# Nanobody Substitutions against a Methyl-Accepting Chemotaxis Protein

The target is a methyl-accepting chemotaxis protein from Gammaproteobacteria, possibly a single domain of it: MTLEDLFDRNYRAQPGTNPIRYNTRFDRYADEVLPAIQEPLLARSEALVYAIATTPDGYVPTHNRAFSQPPVGDPEIDKVKSRSKRLFNDRTGARCGSHERKVLLQTYSRDTGELMHDLSVPIMVGGRHWGGLRLGYRPEP

The starting binder is a nanobody, numbered sequentially along its chain: QVQLVESGGGLVQAGGSLRLSCAASGSIPRPKLSGWYRQAPGKQRELVAAIEILGTIVYADSVKGRFTLSRDNAKNTVYLQMNSLKPEDTAVYYCNVISVREYWGQGTQVTVSS

The predicted pose of the binder on its target:
Amino acid sequence: MTLEDLFDRNYRAQPGTNPIRYNTRFDRYADEVLPAIQEPLLARSEALVYAIATTPDGYVPTHNRAFSQPPVGDPEIDKVKSRSKRLFNDRTGARCGSHERKVLLQTYSRDTGELMHDLSVPIMVGGRHWGGLRLGYRPEP
Amino acid sequence: QVQLVESGGGLVQAGGSLRLSCAASGSIPRPKLSGWYRQAPGKQRELVAAIEILGTIVYADSVKGRFTLSRDNAKNTVYLQMNSLKPEDTAVYYCNVISVREYWGQGTQVTVSS
Repeated sequence: MTLEDLFDRNYRAQPGTNPIRYNTRFDRYADEVLPAIQEPLLARSEALVYAIATTPDGYVPTHNRAFSQPPVGDPEIDKVKSRSKRLFNDRTGARCGSHERKVLLQTYSRDTGELMHDLSVPIMVGGRHWGGLRLGYRPEP
Repeated sequence: QVQLVESGGGLVQAGGSLRLSCAASGSIPRPKLSGWYRQAPGKQRELVAAIEILGTIVYADSVKGRFTLSRDNAKNTVYLQMNSLKPEDTAVYYCNVISVREYWGQGTQVTVSS
């Protein structure tokens, strides 16, 4: 896999999926490497709901294990259980991947309706901004 | 080493009810996703119902309105209330919990006679 593949931003829709899933040239590499980074981060705190990498457009190639189940063809089930390879391109999702601050903290409503805090940091690859790492948690006392 | 233990399965007449329980033998860090799958003879295992960490519950179309999933977070236990049972609900029911690791129960047989 080349550096050019890693920066593929041509998201090709997977026919028949709902919510719509996409593919990029870096999907297989992401599936191989991201869990070893993301899952230990998720395990650090019981308050964390997710720990995921995203492109500047809000594309999540590899979600956390619990939410990376194969789609079954039921949109209500897939919306909850099959969250890999989706574009989360609302204002919050786009900011998570595109900002270049050390840290960005946002509060937002998920596509499933829950209020969330999101802390994100940039991911740099070879000196180039690739996207962001999102850490999601509940706004609880 | 944590094990999931299902209970509440058995034989019931069509139209009847059963309540399945799934309890962990030890502590599981806050589950991200918990639920039930079922597998009938000669068929693929299918999702019945699941609840995620923030409380959203999803059901398979075939059980909506008849089955109710609930969770007791203090006991780390999930329940499946199965009402208006049909012969088509006959299967082995498996508890599934995903946290950092994935856990499966051994399964409990549910048999619905016509």

Every structure and every change in binding described here was computed by a model; none was measured.

Round 1. The incumbent, at this point the starting design, received two substitutions: Lys32 to Val in CDR1, the first binding loop, and Leu54 to Phe in CDR2, the second. For this variant, binding to the target probably deteriorated badly. The binder's Lys32 had lain against the target's Leu42, Ala66 and Phe67, its side chain hydrogen-bonded to the backbone of Leu48. Leu54 had touched the target's Val49, Arg110, Glu114 and Arg138. The model gave no trustworthy placement for the new side chains. One likely cost is that Val cannot make Lys32's hydrogen bond. The incumbent stayed.

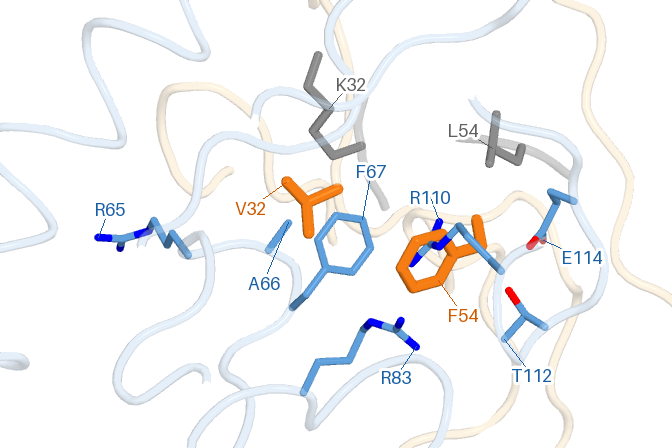
Lys32 to Val and Leu54 to Phe, laid onto the earlier pose, with the old side chains in gray, the new ones in orange and target residues in blue, among them Ala66, Phe67, Arg110 and Glu114. In every panel, a dashed line is a polar contact in that particular model; the description keeps to bonds found in a majority of the models.

Round 2. Three CDR2 substitutions were made together: Ile53 to Asn, Leu54 to Asn and Tyr59 to Leu. The predicted outcome for engagement of the target was a heavy loss, and the incumbent was kept. The binder's Ile53 had packed against the target's Val49 while its backbone hydrogen-bonded to Arg138, and Leu54 had covered Val49 and its neighbors. Tyr59 had made only slight contact with Asp74 and Ile77. The new arrangement could not be modeled reliably, but polar Asn probably suits the nonpolar surface of Val49 poorly.

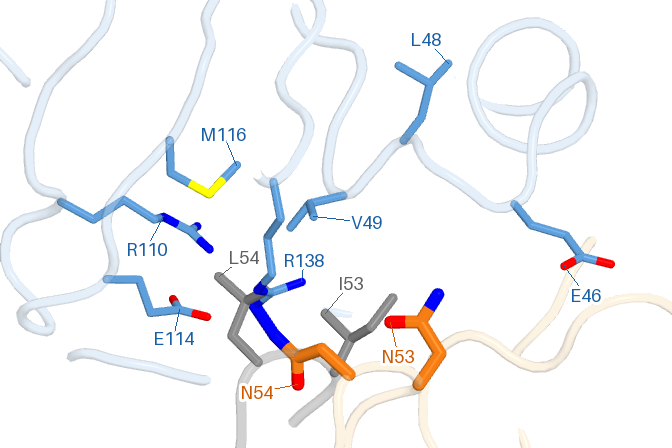
Ile53 to Asn and Leu54 to Asn, with the target's Val49, Arg110, Glu114 and Arg138 among the residues drawn.

Round 3. Leu33 to Ile in CDR1 was combined with Glu102 to Tyr in CDR3, the third loop. With this pair, the predicted affinity of the binder for the target fell steeply, so neither substitution was carried forward. The binder's Leu33 had rested on the target's Ala66 and Lys81, whereas Glu102 had no steady partner there. Leu and Ile are similar in size and polarity, and the variant's pose was uncertain. The contacts do not explain so large a drop.

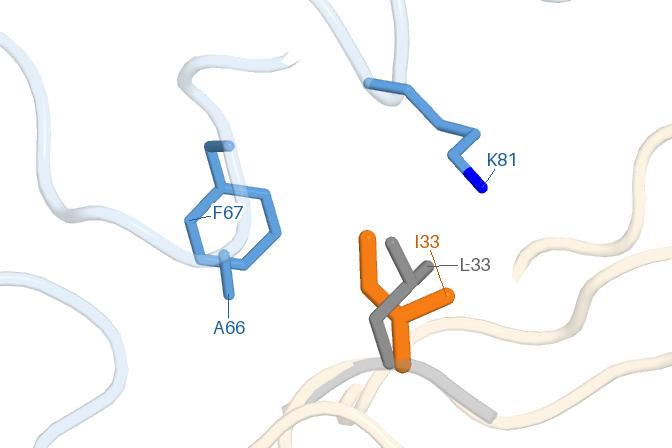
Leu33 to Ile beside the target's Ala66, Phe67 and Lys81.

Round 4. The substitutions were Lys32 to Ser in CDR1 and Ile53 to Leu in CDR2. As far as binding the target goes, the pair was predicted to be strongly detrimental, and the incumbent remained in place. The binder's Lys32 had reached the target's Leu42, Ala66, Phe67 and the backbone of Leu48; Ile53 had contacted Val49 and, through its own backbone, Arg138. No dependable pose emerged. Ser is much shorter than Lys and probably could not cover the same surface. The effect of Leu53 alone remained unknown.

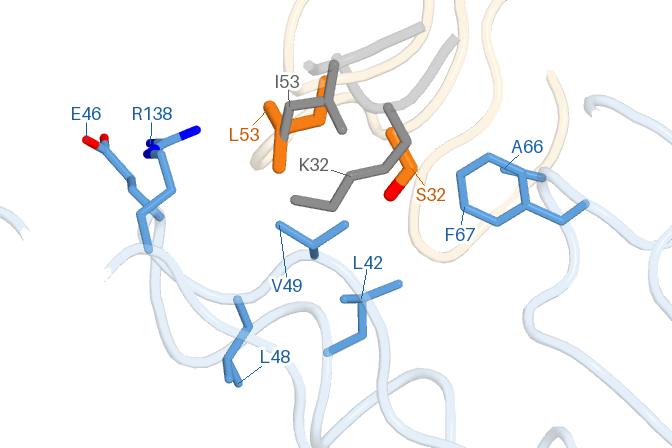
Lys32 to Ser and Ile53 to Leu, with the target's Leu42, Leu48, Val49 and Phe67 among the residues drawn.

Round 5. This variant carried Leu54 to His in CDR2, with Ile98 to Thr and Val100 to Phe in CDR3. Its binding to the target probably deteriorated by a wide margin, and the incumbent was retained. In that incumbent, the binder's Leu54 packed on the target's Val49, Arg110, Glu114 and Arg138, Ile98 on Ala66, and Val100 on Ala43. The replacements had no clearly predicted contacts. Thr is more polar than Ile and probably a weaker partner for Ala66, though the three effects cannot be separated.

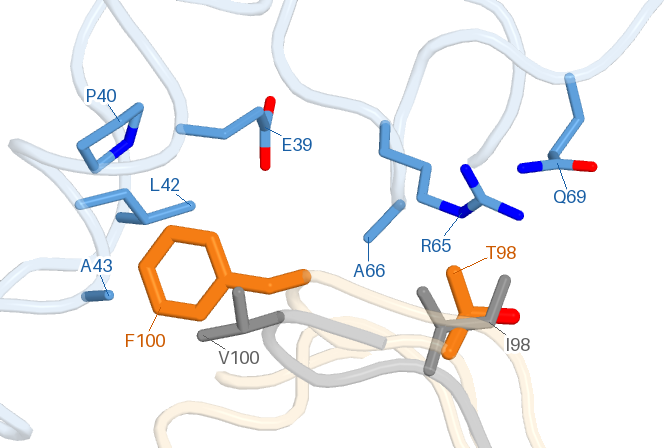
Ile98 to Thr and Val100 to Phe, laid onto the earlier pose, near the target's Ala43, Arg65 and Ala66.

Round 6. Pro29 to Leu in CDR1 was joined by Leu54 to Lys and Val58 to Lys in CDR2. The predicted outcome for target engagement was a large loss, leaving the incumbent unchanged. The binder's Pro29 had only grazed the target's Glu46. Val58, by contrast, had sat against Ile77 and Val80 on a target helix, and Leu54 against Val49 and its charged neighbors. The model was unsure where the new side chains would go. A charged Lys at position 58 is probably a poor match for two nonpolar residues.

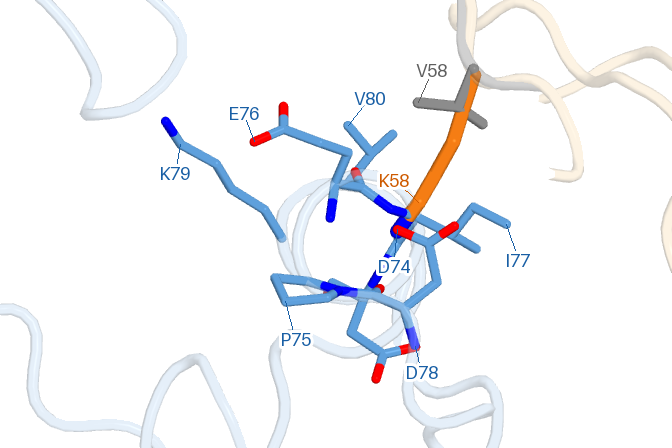
Val58 to Lys, laid onto the earlier pose, with the target's Ile77 and Val80 among the residues drawn.

Round 7. Two CDR3 substitutions were tested: Val100 to Phe and Glu102 to Tyr. The binder's affinity for the target was predicted to fall far below that of the incumbent, which stayed as it was. Val100 had touched the target's Ala43, while Glu102 had made no steady contact. The variant's pose was not reliable enough to show what replaced them. Phe is considerably larger than Val and may have been too bulky beside Ala43, but the pair does not isolate that effect.

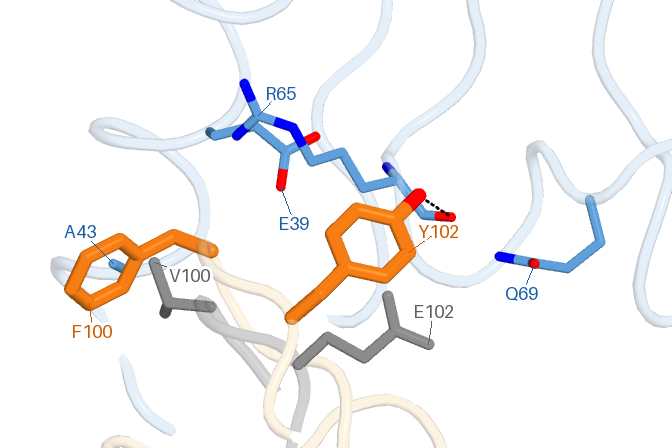
Val100 to Phe and Glu102 to Tyr, shown with the target's Glu39, Ala43, Arg65 and Gln69.

Round 8. Arg30 to Tyr in CDR1 was paired with Thr56 to Ile in CDR2. As far as binding the target goes, the pair was predicted to be beneficial, and both substitutions entered the incumbent. The binder's Arg30 had touched the target's Glu46 and sat near like-charged Arg138; Tyr30 instead packed against Ala43, Ser45 and Glu46. At position 56, passing contact with Val80, Thr112 and Glu114 became firmer packing on Glu114. Val100, though unaltered, also gained contact with Glu39. The fuller contact at both altered positions probably helped, though their shares are unknown.

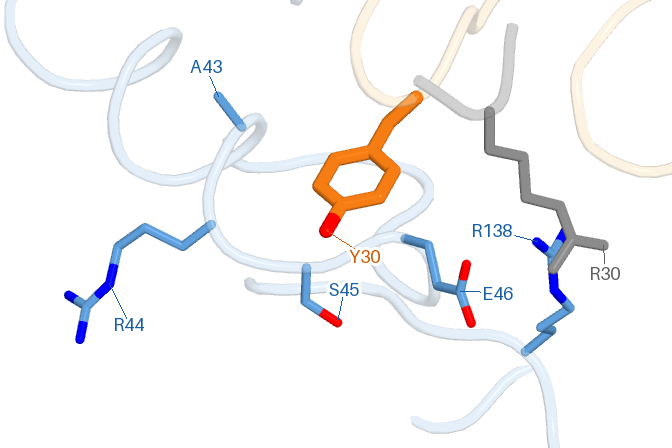
Arg30 to Tyr near the target's Ala43, Ser45, Glu46 and Arg138.

Round 9. In CDR2, Glu52 to Arg was combined with Ile53 to Asp. For this variant, binding to the target probably deteriorated severely, and the incumbent kept its place. The binder's Glu52 had packed on the target's Phe67 and Val80 and formed a salt bridge with Arg110, despite lying near like-charged Glu114. Ile53 had contacted Val49 and, by its backbone, Arg138. No firm new pose was found. A charged Asp is probably unsuited to the nonpolar contact with Val49.

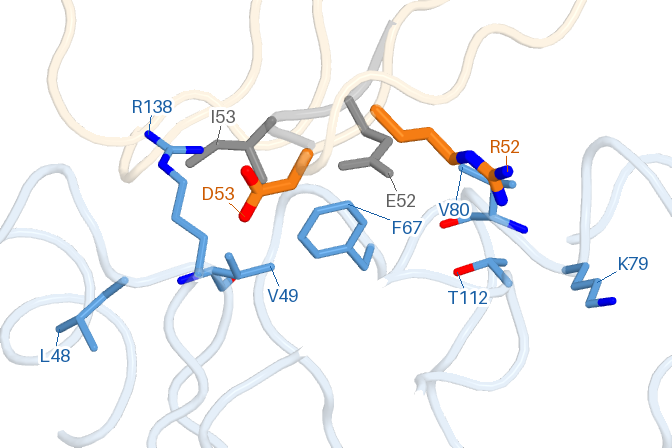
Glu52 to Arg and Ile53 to Asp, laid onto the earlier pose, with the target's Val49, Phe67, Val80 and Arg138 among the residues drawn.

Round 10. Three substitutions were made: Tyr30 to Arg, Ile56 to Thr and Val100 to Ile. The first two restored the starting residues. The predicted outcome for engagement of the target was a large loss, so the incumbent kept Tyr30, Ile56 and Val100. Here the pose was clear. The binder's Arg30 formed a salt bridge with the target's Glu46 but no longer touched Ala43 or Ser45. Thr56 lost its packing on Glu114, and Ile100 lost Glu39 while keeping Ala43 and a backbone hydrogen bond to Arg65. The gained salt bridge probably did not make up for the contacts lost.

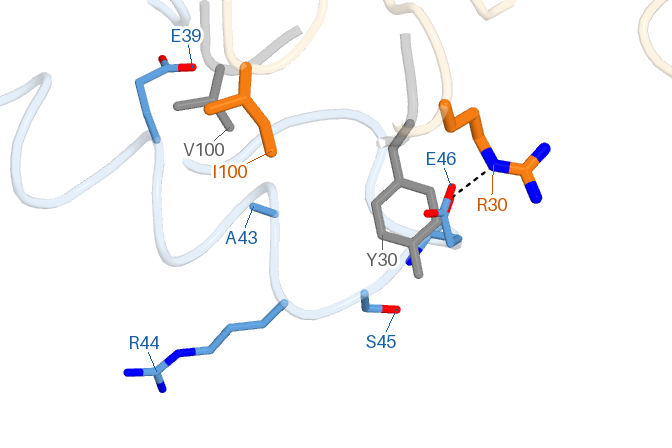
Tyr30 to Arg and Val100 to Ile, with the target's Glu39, Ala43, Ser45 and Glu46 among the residues drawn.

Round 11. Lys32 to Tyr in CDR1 accompanied Ile53 to Val in CDR2. With these substitutions, the predicted affinity for the target fell sharply, and the incumbent was left alone. The binder's Lys32 had packed on the target's Leu42 and Phe67 and hydrogen-bonded to the backbone of Leu48; Ile53 had packed on Val49. The model offered no secure view of the new contacts. Val is smaller than Ile and may have filled the space beside Val49 less well. The pair cannot show whether Tyr32 was harmful.

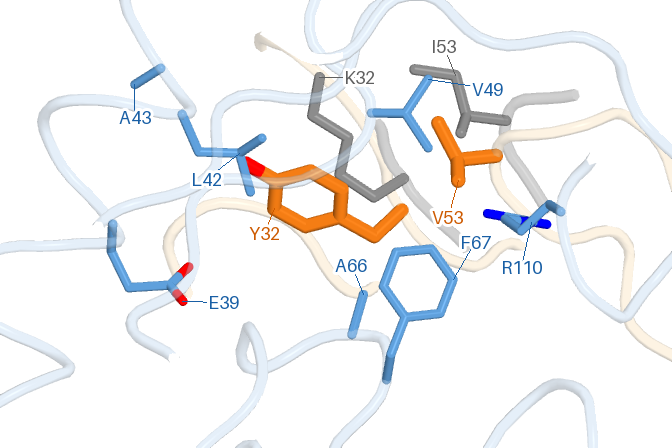
Lys32 to Tyr and Ile53 to Val, laid onto the earlier pose, with the target's Leu42, Val49, Ala66 and Phe67 among the residues drawn.

Round 12. The substitutions were Leu33 to Met in CDR1 and Ile53 to Leu in CDR2. As far as binding the target goes, the pair was predicted to be beneficial, and both joined the incumbent. The binder's Met33 kept Leu33's contacts with the target's Ala66 and Lys81 and added Phe67. Leu53 still packed on Val49 but lost the backbone hydrogen bond to Arg138. Elsewhere, Glu52 lost its salt bridge with Arg110, and Tyr37 its hydrogen bond to Lys81. Met's long, flexible side chain may have helped by reaching Phe67, although the contacts do not fully account for the gain.

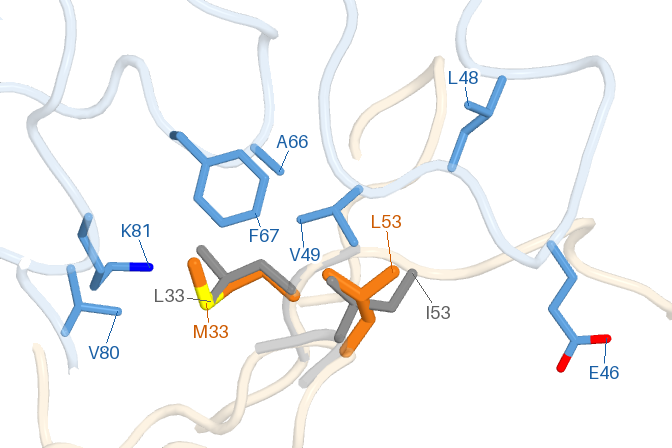
Leu33 to Met and Ile53 to Leu, with the target's Val49, Ala66, Phe67 and Lys81 among the residues drawn.

Round 13. Tyr30 to Ile in CDR1, Glu52 to Ile in CDR2 and Arg101 to Lys in CDR3 were introduced together. Binding to the target probably deteriorated greatly, and the incumbent was unchanged. The binder's Tyr30 had packed on the target's Ala43, Ser45 and Glu46. Glu52 had lain near like-charged Glu114, and Arg101 had made slight contact with Arg65. The altered interface could not be placed with confidence. Ile is smaller than Tyr and probably covered less of the target around position 30.

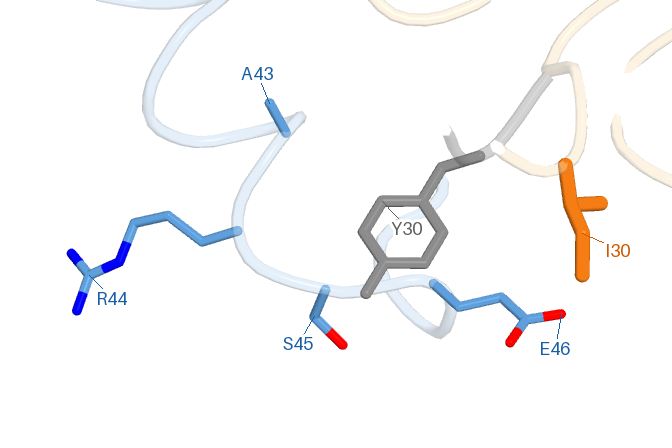
Tyr30 to Ile, laid onto the earlier pose, near the target's Ala43, Arg44, Ser45 and Glu46.

Round 14. CDR2 received Glu52 to Gln and Val58 to Ala. The predicted outcome for target engagement was a substantial loss, and neither substitution was kept. Gln52 removed the negative charge that the binder had held near the target's Glu114, yet the variant still fared far worse. Val58 had packed on Ile77 and Val80. Although the new pose was unclear, the smaller Ala probably gave up part of that nonpolar contact.

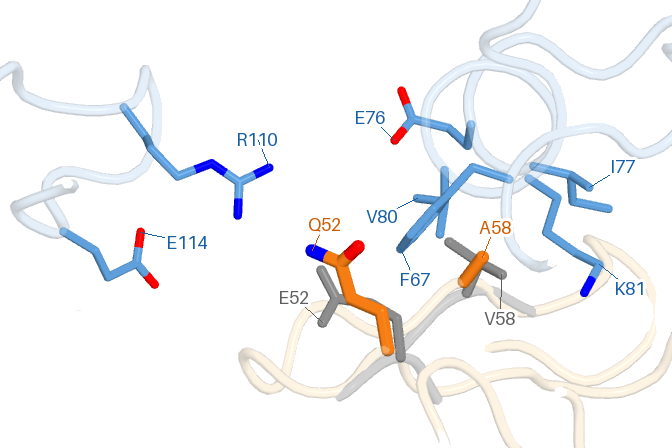
Glu52 to Gln and Val58 to Ala, with the target's Ile77, Val80, Arg110 and Glu114 among the residues drawn.

Round 15. Tyr30 to Arg and Lys32 to Tyr in CDR1 were combined with Glu52 to Asp in CDR2. With all three, the predicted affinity of the binder for the target rose, and they were carried into the incumbent. The binder's Arg30 side chain now hydrogen-bonded to the target's backbone at Leu42, Ser45, Glu46 and Leu48. Tyr32 packed on Leu42 and Ala66 without Lys32's bond to Leu48, and Asp52 packed on Phe67, as did Leu53. Some contacts with Ala43, Arg65 and Ala66 disappeared. Arg30's new hydrogen bonds probably helped, but no variant separates the three substitutions.

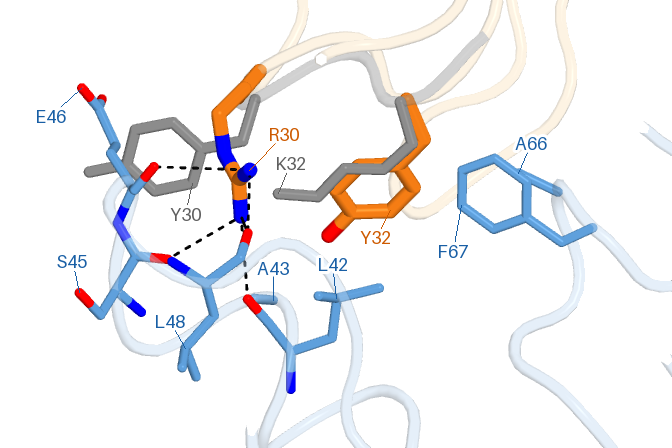
Tyr30 to Arg and Lys32 to Tyr, with the target's Leu42, Ser45, Glu46 and Leu48 among the residues drawn.

The last incumbent was the best design overall, with predicted binding far better than the start. It differs from the starting design by Lys32 to Tyr, Leu33 to Met, Glu52 to Asp, Ile53 to Leu and Thr56 to Ile; position 30 is Arg again: QVQLVESGGGLVQAGGSLRLSCAASGSIPRPYMSGWYRQAPGKQRELVAAIDLLGIIVYADSVKGRFTLSRDNAKNTVYLQMNSLKPEDTAVYYCNVISVREYWGQGTQVTVSS

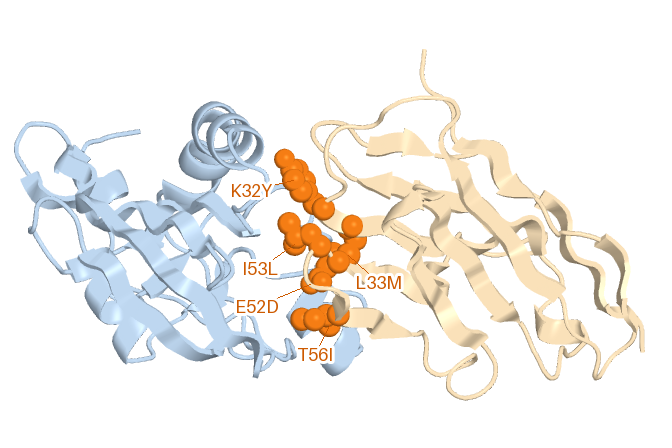
The whole final complex, with the target in pale blue, the binder in pale orange and the side chains that differ from the start as orange spheres.

What this target wants from a binder, as far as the predictions go, is a nonpolar CDR2 face with well-chosen polar contacts beside it. They favor Leu at binder positions 53 and 54 against the target's Val49, and Val at 58 against Ile77 and Val80. Polar or charged replacements there appeared only in losing variants, as did Phe at 54 and Ala at 58. Ile56 is favored over Thr, though always judged alongside other substitutions.

In CDR1, Met33 suits the surface formed by Phe67 and Lys81. Positions 30 and 32 depend on their surroundings: Arg30 and Tyr32 each appeared in both losing and winning combinations, so they are best judged together with their neighbors. At 52, Asp was the only replacement to appear in a winning variant; Arg, Ile and Gln did not. In CDR3, the predictions favor keeping Ile98 against Ala66 and avoiding larger side chains at 100, with the caution that neither position was tested alone.